Mutating an antibody against a Paracoccus DUF7716 protein

The target is a DUF7716 domain-containing protein from Paracoccus zhejiangensis. Its site combines an acidic loop, exposed aromatic side chains, helical surface and a loop near the end of the chain.

Target sequence: MIISEVLADPTAYLWKDALFAEPVKPLTAETPCMVHDPNDVEDDELDLPNAVVEAGFDYVIAMQTVQSIVENARLQGRGDSLEDRLRALNFYLENDAFITF

Starting antibody Fv: VH: DVQLQESGPSLVKPSQTLSLTCSVTGDSIYDNNWSWIRKFPGNRLEYMGYVKHARRKGYNPSLKSRISITRDTSKNQYYLDLNSVTTEDTATYYCANEWLTYWGQGTLVTVSA VL: DIVLTQSPATLSVTPGNSVSLSCRASQSVLLQLHWYQQKSHESPRLLIKYASTLVSGIPSRFSGSGSGTDFTLSINSVETEDFGMYFCQQSNQRPFTFGGGTKLEIK

Predicted starting complex, target first:
């Protein structure tokens, strides 16, 4: 799947799951990704699910945090567009803080 | 319901390492993102740091050179190591989930010669 | 770091009266402001999340208001079980920070 599909409706995903993606900065709407149970780990050394390792993806963020990022943007009157959601996500990843629009 | 329990020594000598364990149990699904918080005498609370998936962690800059937070997923246990302690590290130490909605009971650690 | 300043430091009240506790942030935390109660020998208990959302199981006499930098916790008709420490906490950016607390005590 790609980032824009996850950002279209983050609440369609389990809050306890995590977002894993192709390791690029910044993320784009077309960046390949998956949502997966981060506890589905056989190898503690990598601390990544086998499906994630096989895809060449890395850990991005908890889905609970993605949901919070989009809700925070929505409360500022900005969280309805994928452009704003992606901007808010990338801002959070870079700054460990919610964006102020 | 999630239950968190801190354990470790109640007395540590200056210059030593303070080491605490958080054990997580309960009938609810836990996340693997855990935090340590401490409360000093005089009611000041300090967020110390967290550990989450893929060995990702974030530490309060005030502690960055002295703190290590780790986990053992097979035991469902989370660890705090604070190096080179002084009497100013005397506090009640809590573990909590990342968003601080579930807290352990706290354990008082006294740093004294 | 975002500094949270709570006032007053101590608030004395006769049970049955209403009170308001203030928390002010050094910069905007939007709605990422939470309120905790801590009684002697207990861990903090979350009362209000996201400035105004009452946590399930918390009595309706508790309420929160504000956004940005100025926040208020209100307690209508204080009961004897409400005495203790109250802390605000921000989750807008890491590290999370706490206010210095307000002690609510019997007059």
């Amino acid at each position: 799947m790609i980032i824009s599909e996850v950002l279209a409706d983050p609440t369609a995903y389990l809050w306890k799951d995590a977002l894993f993606a192709e390791p690029v900065k910044p993320l784009t709407a077309e960046t390949p990704c998956m949502v997966h149970d981060p506890n589905d780990v056989e190898d503690d050394e990598l601390d990544l699910p086998n499906a994630v390792v096989e895809a060449g993806f890395d850990y991005v963020i908890a889905m609970q945090t993605v949901q919070s990022i989009v809700e925070n943007a929505r409360l500022q009157g900005r969280g309805d567009s994928l452009e704003d959601r992606l901007r808010a996500l990338n801002f959070y990843l870079e700054n460990d803080a919610f964006i102020t629009f | 319901d999630v239950q968190l329990q801190e354990s470790g020594p109640s007395l540590v000598k200056p210059s030593q390492t303070l080491s605490l364990t958080c054990s997580v149990t309960g009938d609810s699904i836990y996340d693997n993102n855990w935090s340590w918080i401490r409360k000093f005498p005089g009611n000041r609370l300090e967020y110390m740091g967290y550990v989450k998936h893929a060995r990702r962690k974030g530490y309060n800059p005030s502690l960055k050179s002295r703190i290590s937070i780790t986990r053992d997923t097979s035991k469902n246990q989370y660890y705090l190591d604070l190096n080179s302690v002084t009497t100013e590290d005397t506090a009640t130490y809590y573990c909590a989930n990342e968003w601080l909605t579930y807290w352990g009971q706290g354990t008082l650690v006294t740093v004294s010669a | 770091d975002i500094v949270l300043t709570q006032s007053p430091a101590t608030l004395s009240v006769t049970p049955g009266n209403s009170v308001s506790l203030s928390c002010r942030a050094s910069q905007s935390v939007l709605l990422q402001l939470h309120w905790y109660q801590q009684k002697s020998h207990e861990s903090p208990r979350l009362l209000i999340k996201y400035a105004s959302t009452l946590v399930s199981g918390i009595p309706s006499r508790f309420s929160g208001s504000g956004s940005g930098t100025d926040f208020t916790l209100s307690i209508n008709s204080v009961e004897t079980e409400d005495f203790g420490m109250y802390f605000c906490q921000q989750s807008n950016q890491r590290p999370f920070t706490f206010g210095g607390g307000t002690k609510l005590e019997i007059k």

H: and L: mark the antibody's heavy and light chains, target residues have no prefix, and numbering is sequential along each chain. All structures here are modeled, so every effect on binding is a prediction rather than a measurement. Each mutant is built on and compared with the template, the best design so far.

What follows from changing H:Arg55 to Tyr in CDR-H2 and L:Gln93 to Ile in CDR-L3?

Result: The mutant is predicted to bind far worse. In the template, H:Arg55 hydrogen-bonds to the backbone of Asp44 and Glu45 in the acidic loop, and L:Gln93 rests against Ala97. The mutant cannot be placed reliably, so its contacts offer no explanation.

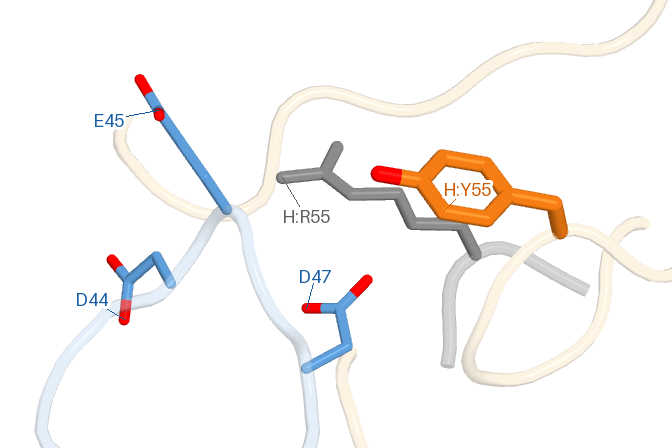
H:Arg55 to Tyr near Asp44, Glu45 and Asp47, with the old side chain gray, the new one orange and target residues blue. Dashes in these pictures mark polar contacts in a single prediction; the text goes by what most predictions agree on, which may be fewer bonds.

How does the design fare with H:His53 to Leu in CDR-H2 and L:Gln32 to Leu in CDR-L1?

Result: It scores far below the template. H:His53 normally lies against Pro38 and Tyr59, and L:Gln32 against Phe98. With the leucines, the binding position is uncertain. Shape or polarity may matter at one or both spots.

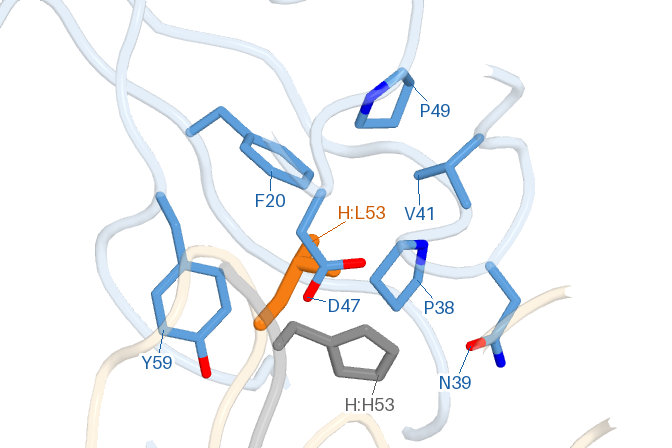
H:His53 to Leu near Pro38, Asn39 and Tyr59.

What about H:Tyr30 to Ile and H:Asn32 to Ser, both in CDR-H1?

Result: The pair is predicted to impair binding greatly. H:Tyr30 only grazes Asn39, while H:Asn32 hydrogen-bonds to it. Serine may be too short to keep that bond, but the mutant complex is too uncertain to tell.

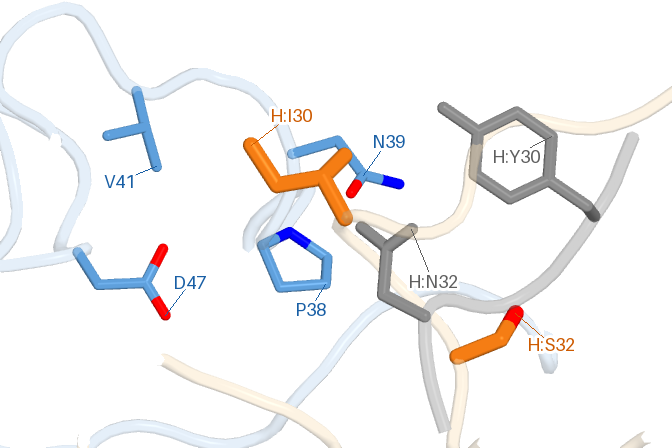
H:Tyr30 to Ile and H:Asn32 to Ser, overlaid on the template's pose near Pro38 and Asn39.

What happens with H:Ile29 to Gly in CDR-H1 and H:Arg56 to Ile in CDR-H2?

Result: The mutant comes out ahead in the prediction and becomes the template. Glycine gives up packing against Lys16 and just brushes it and Trp15. H:Ile56 stays against Tyr59 but lacks arginine's salt bridge to Asp58 and hydrogen bond to the Tyr59 backbone. A nonpolar side chain may suit that ring, though these losses leave the gain unexplained.

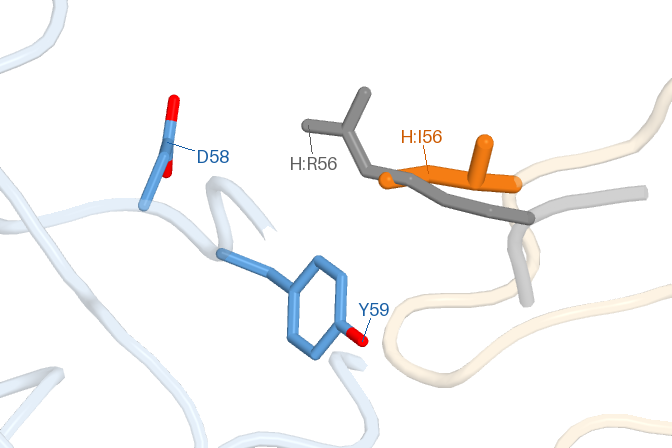
H:Arg56 to Ile beside Asp58 and Tyr59.

How do L:Leu30 to Pro in CDR-L1 and L:Gln93 to His compare with the template?

Result: They score far below it. Both new residues keep the old partners, Gln76 and Ala97 respectively. Elsewhere H:Tyr30 gains contact with Lys16, while H:His53 leaves Pro38. Proline's constrained backbone might reshape its loop, but its effect cannot be separated from histidine's.

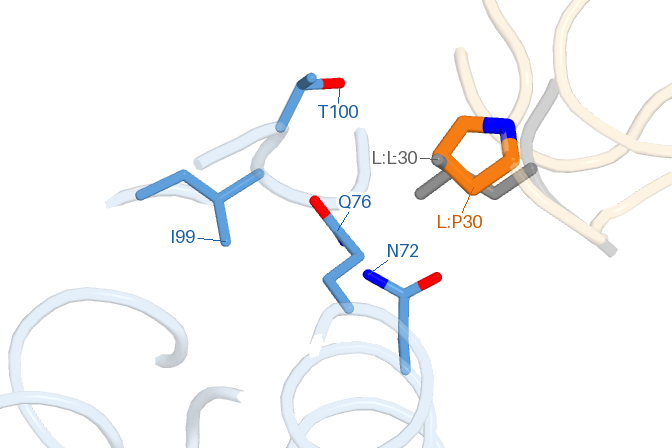
L:Leu30 to Pro near Asn72, Gln76 and Thr100.

What is the effect of H:Gly29 to Tyr together with H:Trp99 to Tyr in CDR-H3?

Result: Predicted binding is worse. H:Tyr29 settles against Lys16, but the smaller ring at H:99 touches only Gln64, where tryptophan also reaches Thr65. Asp96 loses its hydrogen bond from H:Tyr50 and its salt bridge with L:Arg94, which may outweigh the added packing.

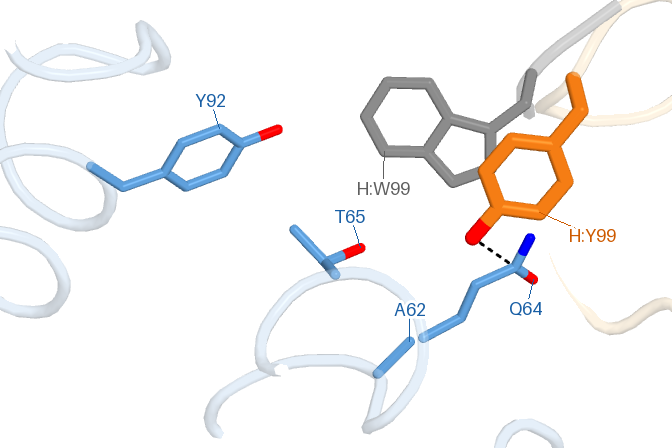
H:Trp99 to Tyr beside Gln64 and Thr65.

Where do H:Asn33 to Tyr in CDR-H1 and H:Tyr50 to Phe in CDR-H2 leave the design?

Result: It falls far behind in the prediction. In the template, H:Asn33 hydrogen-bonds to Tyr59 and H:Tyr50 to Asp96. Phenylalanine lacks the hydroxyl for the latter bond, and the new tyrosine may crowd Tyr59, although no dependable model of the complex emerges.

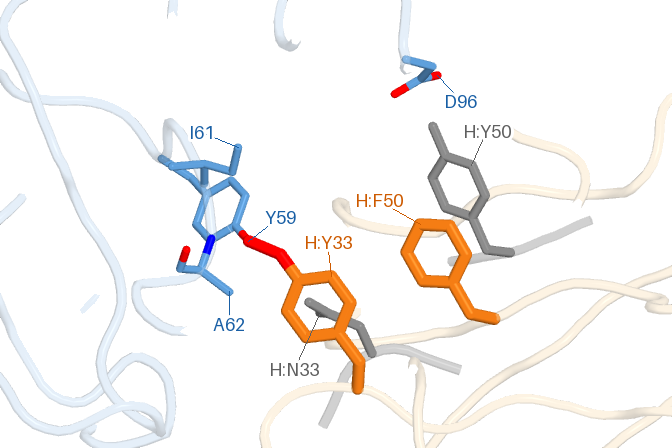
H:Asn33 to Tyr and H:Tyr50 to Phe near Tyr59 and Asp96.

What if H:Tyr50 to Phe is paired with H:Tyr30 to Ile?

Result: This mutant scores far below the template. Isoleucine preserves the contact of H:30 with Trp15, but H:Phe50 loses the Asp96 bond and finds no lasting partner. H:His53 also parts from Pro38. The missing hydroxyl is a plausible cause, though it is not tested alone.

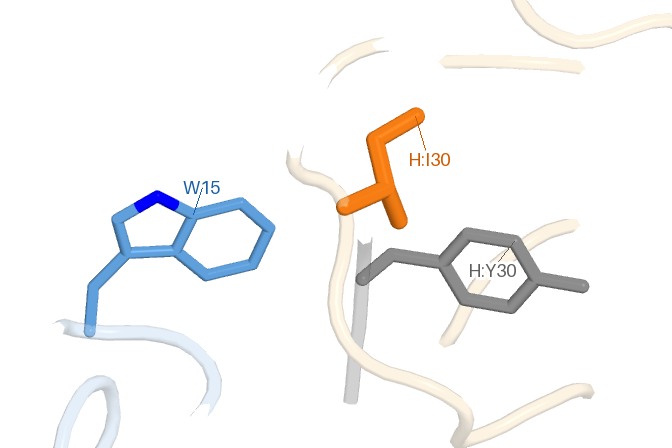
H:Tyr30 to Ile beside Trp15.

How does the design respond to H:Tyr30 to Thr and H:His53 to Phe?

Result: It is predicted to bind far worse. H:30 shifts from Trp15 to Lys16, and H:Phe53 adds Asp47 to histidine's partners, Pro38 and Tyr59. However, the salt bridge from framework H:Arg71 to Asp47 disappears, as does the bond between H:Tyr50 and Asp96. Extra packing seems a poor exchange for these polar links.

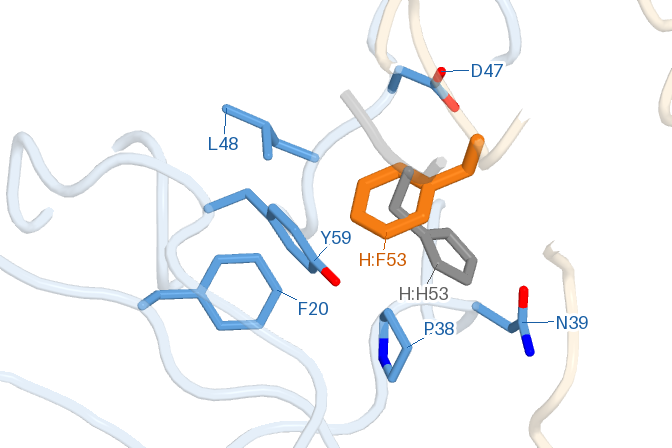
H:His53 to Phe among Pro38, Asp47 and Tyr59.

What comes of H:Asp31 to Ala in CDR-H1 and L:Asn92 to Gln in CDR-L3?

Result: The pair is predicted to improve binding, and both mutations enter the template. L:Gln92 keeps the backbone-to-backbone bond with Phe98 and adds another hydrogen bond to that backbone, plausibly through its longer reach. H:31 stays peripheral, skimming Lys16 instead of Ala62, and H:His53 gains contact with Asn39. Removing a negative charge may also help against this acidic target.

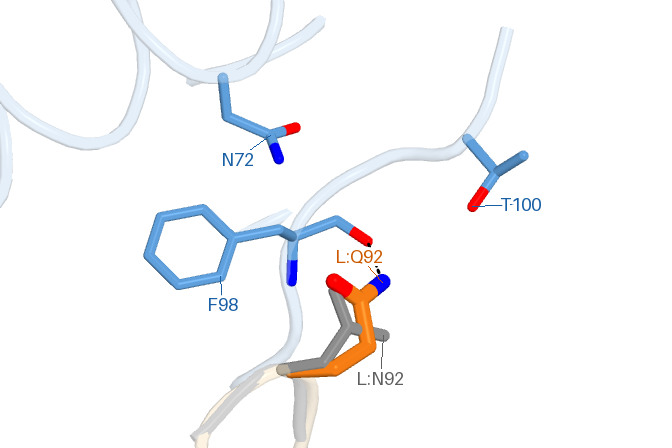
L:Asn92 to Gln near Asn72, Phe98 and Thr100.

What happens with H:Ile56 to Arg, a reversion, plus L:Ser91 to Ala in CDR-L3?

Result: The prediction puts this mutant far behind. Arginine keeps the packing against Tyr59 and recovers the bond to its backbone, while L:91 makes only glancing contact with Phe98 either way. These contacts do not account for the drop.

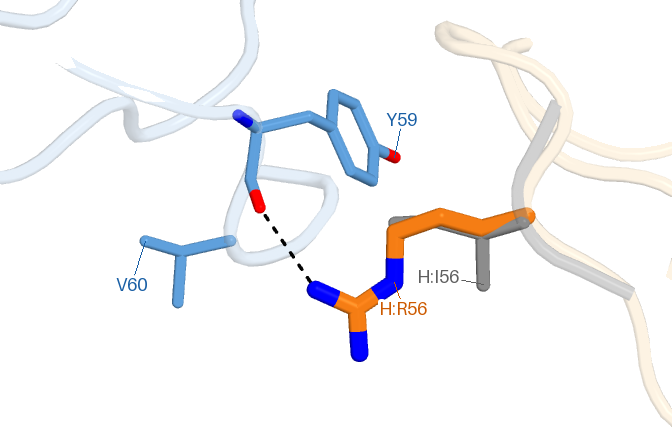
H:Ile56 to Arg beside Tyr59 and Val60.

How do H:Tyr30 to His and L:Gln32 to Met fare?

Result: They score below the template. Histidine lies against Trp15, whereas the template's tyrosine now just brushes Lys16, and methionine retains glutamine's contact with Phe98. Framework H:Ser74 loses a hydrogen bond to Asp44, which may contribute.

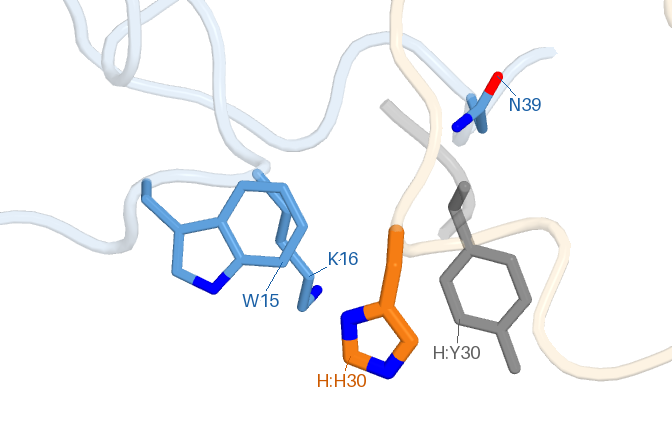
H:Tyr30 to His near Trp15, Lys16 and Asn39.

What do H:Trp99 to Leu and L:Leu30 to Ala do?

Result: They are predicted to impair binding severely. H:99 moves from Thr65 to Gln64, and L:30 gives up Gln76 for a faint touch on Thr100. H:Asn32 gains contact with Ala62 and bonds to the backbone of Lys16 and Asp17, apparently without compensating. The smaller side chains may cover the helical surface less well.

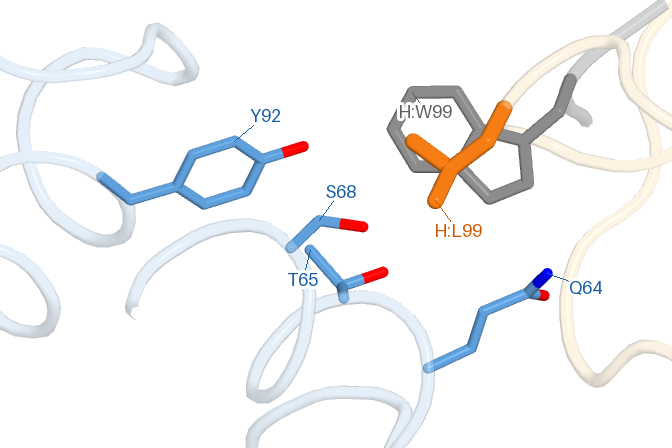
H:Trp99 to Leu near Gln64, Thr65 and Ser68.

What is the outcome of H:Lys52 to Leu in CDR-H2 with L:Leu30 to Glu?

Result: Predicted binding is far worse. H:52 remains against Tyr59, while L:Glu30 trades Gln76 packing for a hydrogen bond to Thr100. H:His53 leaves Asn39 for Asp47 and H:Trp99 gains Gln64, but the bonds from H:Tyr50 to Asp96 and H:Arg55 to Asp44 vanish. Both mutations make the antibody more negative, which may be unfavorable at an acidic site.

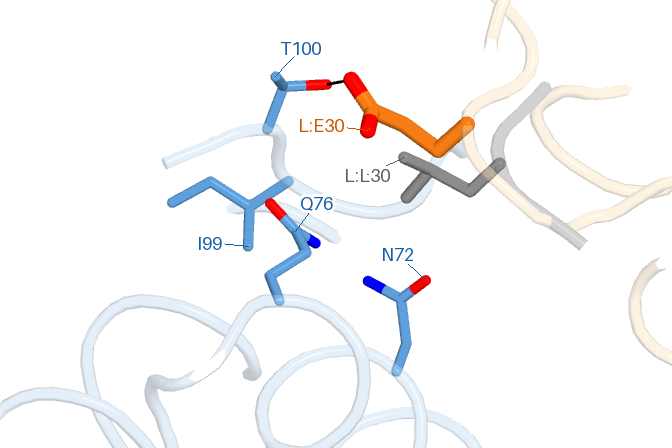
L:Leu30 to Glu near Gln76 and Thr100.

How does H:Ala54 to Tyr in CDR-H2 perform alongside L:Gln93 to Met?

Result: The mutant scores far below the template. Alanine bonds through its backbone to Asp47 and nestles against Leu48, whereas tyrosine merely leans on Asp47. H:Arg55 loses its bonds to Asp44 and Glu45, and H:His53 leaves Asn39. Methionine keeps the Ala97 contact, so one reading is that the bulky ring dislodges CDR-H2 from the acidic loop.

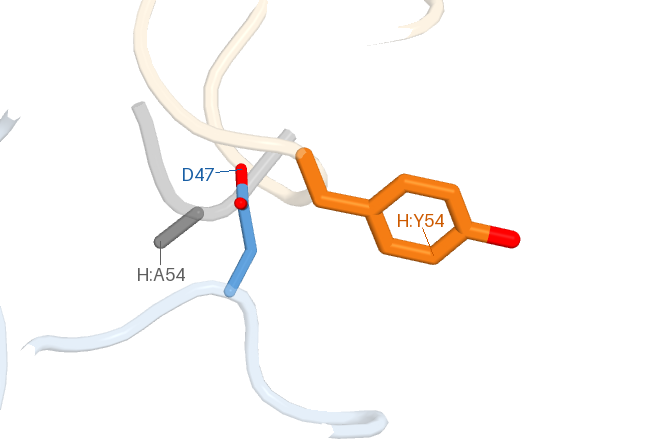
H:Ala54 to Tyr beside Asp47, with the template overlaid on the mutant's pose.

What follows when H:Arg55 to Tyr accompanies L:Arg94 to Asn in CDR-L3?

Result: The mutant is predicted to bind better and becomes the template. H:Tyr55 keeps a bond to the Asp44 backbone, releases Glu45 and lies against Asp47. L:Asn94 retains the backbone bond and packing with Asp96, replacing the salt bridge with a hydrogen bond. Neutral polar groups thus seem sufficient at these spots. The same tyrosine appears in the first mutant, suggesting that the loss there reflects L:Gln93 to Ile or the different background.

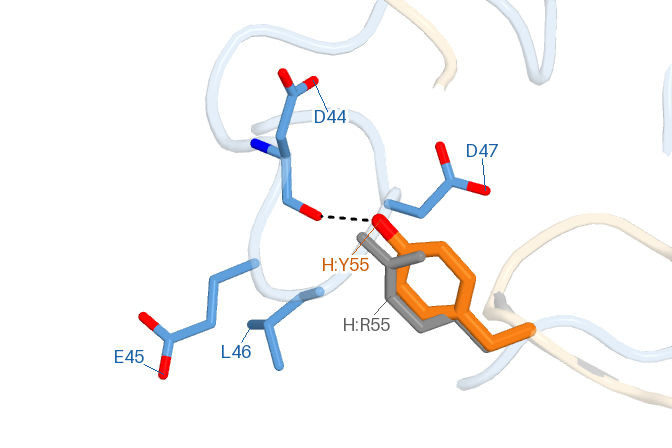
H:Arg55 to Tyr along Asp44, Glu45, Leu46 and Asp47.

What about the neighboring mutations H:Lys52 to Asp and H:His53 to Phe?

Result: They come out far behind in the prediction. H:Lys52 has no stable partner in this template, and aspartate only grazes Tyr59. H:Phe53 keeps Pro38 and Tyr59 but exchanges Asn39 for Phe20 and Leu48. Although H:Glu98 gains a bond to Thr65 and H:Trp99 reaches Gln64, H:Tyr30 leaves Trp15, and H:Ala54 and H:Tyr55 lose their bonds to the acidic loop. Charge repulsion or the larger ring may shift CDR-H2.

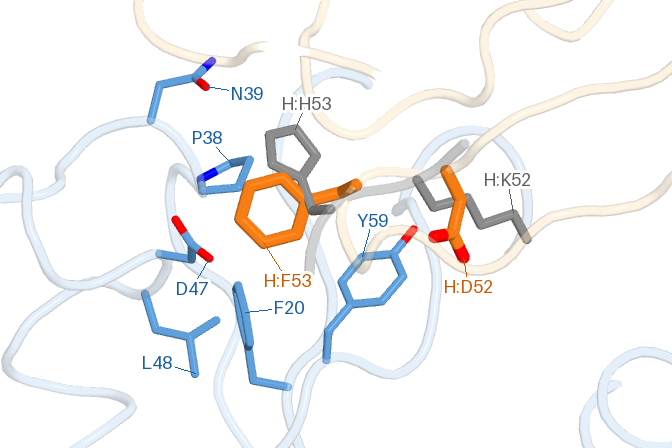
H:Lys52 to Asp and H:His53 to Phe near Phe20, Pro38, Leu48 and Tyr59.

How does the design fare with H:Ala54 to Ser and L:Gln93 to Val?

Result: It is predicted to bind far worse. Serine keeps the backbone bond to Asp47 and adds packing and another hydrogen bond there, while valine stays against Ala97. H:His53 also engages Asp47 and H:Arg71 bonds to Asn39, but H:Tyr55 loses both Asp44 and Asp47. The new contacts may displace that tyrosine, or branched valine may suit CDR-L3 poorly.

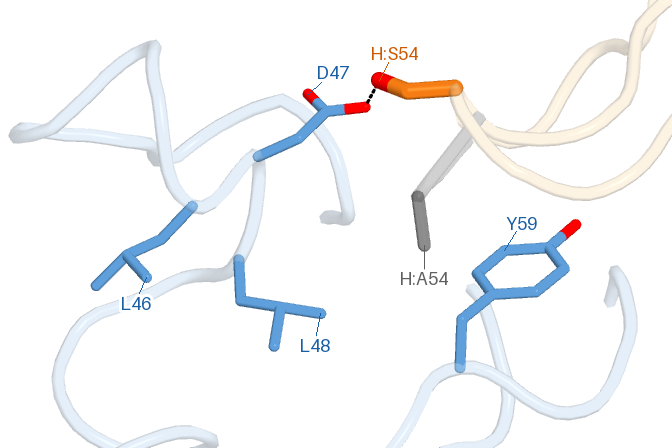
H:Ala54 to Ser near Asp47, Leu48 and Tyr59.

The best design overall carries H:Ile29 to Gly, H:Asp31 to Ala, H:Arg55 to Tyr, H:Arg56 to Ile, L:Asn92 to Gln and L:Arg94 to Asn. It is predicted to bind far better than the starting antibody, and its interface is modeled with confidence.

Final sequence: VH: DVQLQESGPSLVKPSQTLSLTCSVTGDSGYANNWSWIRKFPGNRLEYMGYVKHAYIKGYNPSLKSRISITRDTSKNQYYLDLNSVTTEDTATYYCANEWLTYWGQGTLVTVSA VL: DIVLTQSPATLSVTPGNSVSLSCRASQSVLLQLHWYQQKSHESPRLLIKYASTLVSGIPSRFSGSGSGTDFTLSINSVETEDFGMYFCQQSQQNPFTFGGGTKLEIK

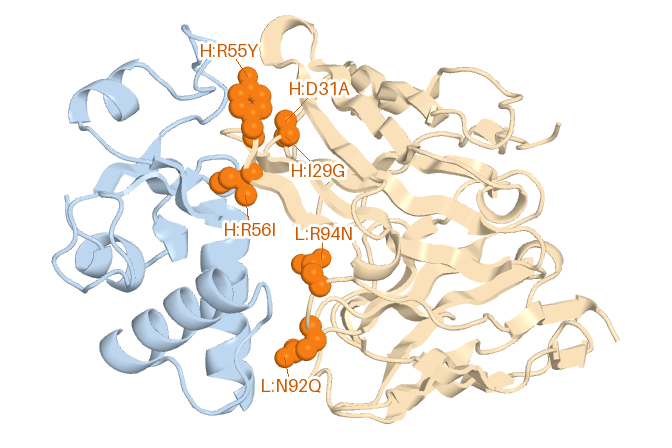
The final complex, with the target pale blue, the antibody pale orange and side chains that differ from the start as orange spheres.

The predictions favor a binder that hydrogen-bonds to two target loops, although paired mutations make each single-position preference an inference. At the loop from Asp44 to Asp47, they favor small H:Ala54 and aromatic, hydrogen-bonding H:Tyr55, with framework H:Arg71 and H:Thr73 holding Asp47. At the loop from Asp96 to Phe98, they favor the hydroxyl of H:Tyr50 and the neutral amides L:Gln32, L:Gln92, L:Gln93 and L:Asn94.

Around these anchors, the favored packing puts the polar ring of H:His53 against Pro38, Asn39 and Tyr59, aromatic H:Tyr30 against Trp15, and large H:Trp99 against Thr65 and Phe98. Aliphatic H:Ile56, L:Leu30 and L:Leu31 cover Tyr59, Gln76 and Leu75 respectively.

The predictions argue against enlarging H:Ala54, shrinking H:Trp99 or L:Leu30, replacing H:Tyr30, H:Tyr50, H:His53 or L:Gln93, and adding negative charge. They also disfavor new contacts that cost the hydrogen bonds to Asp96 or the Asp44 backbone.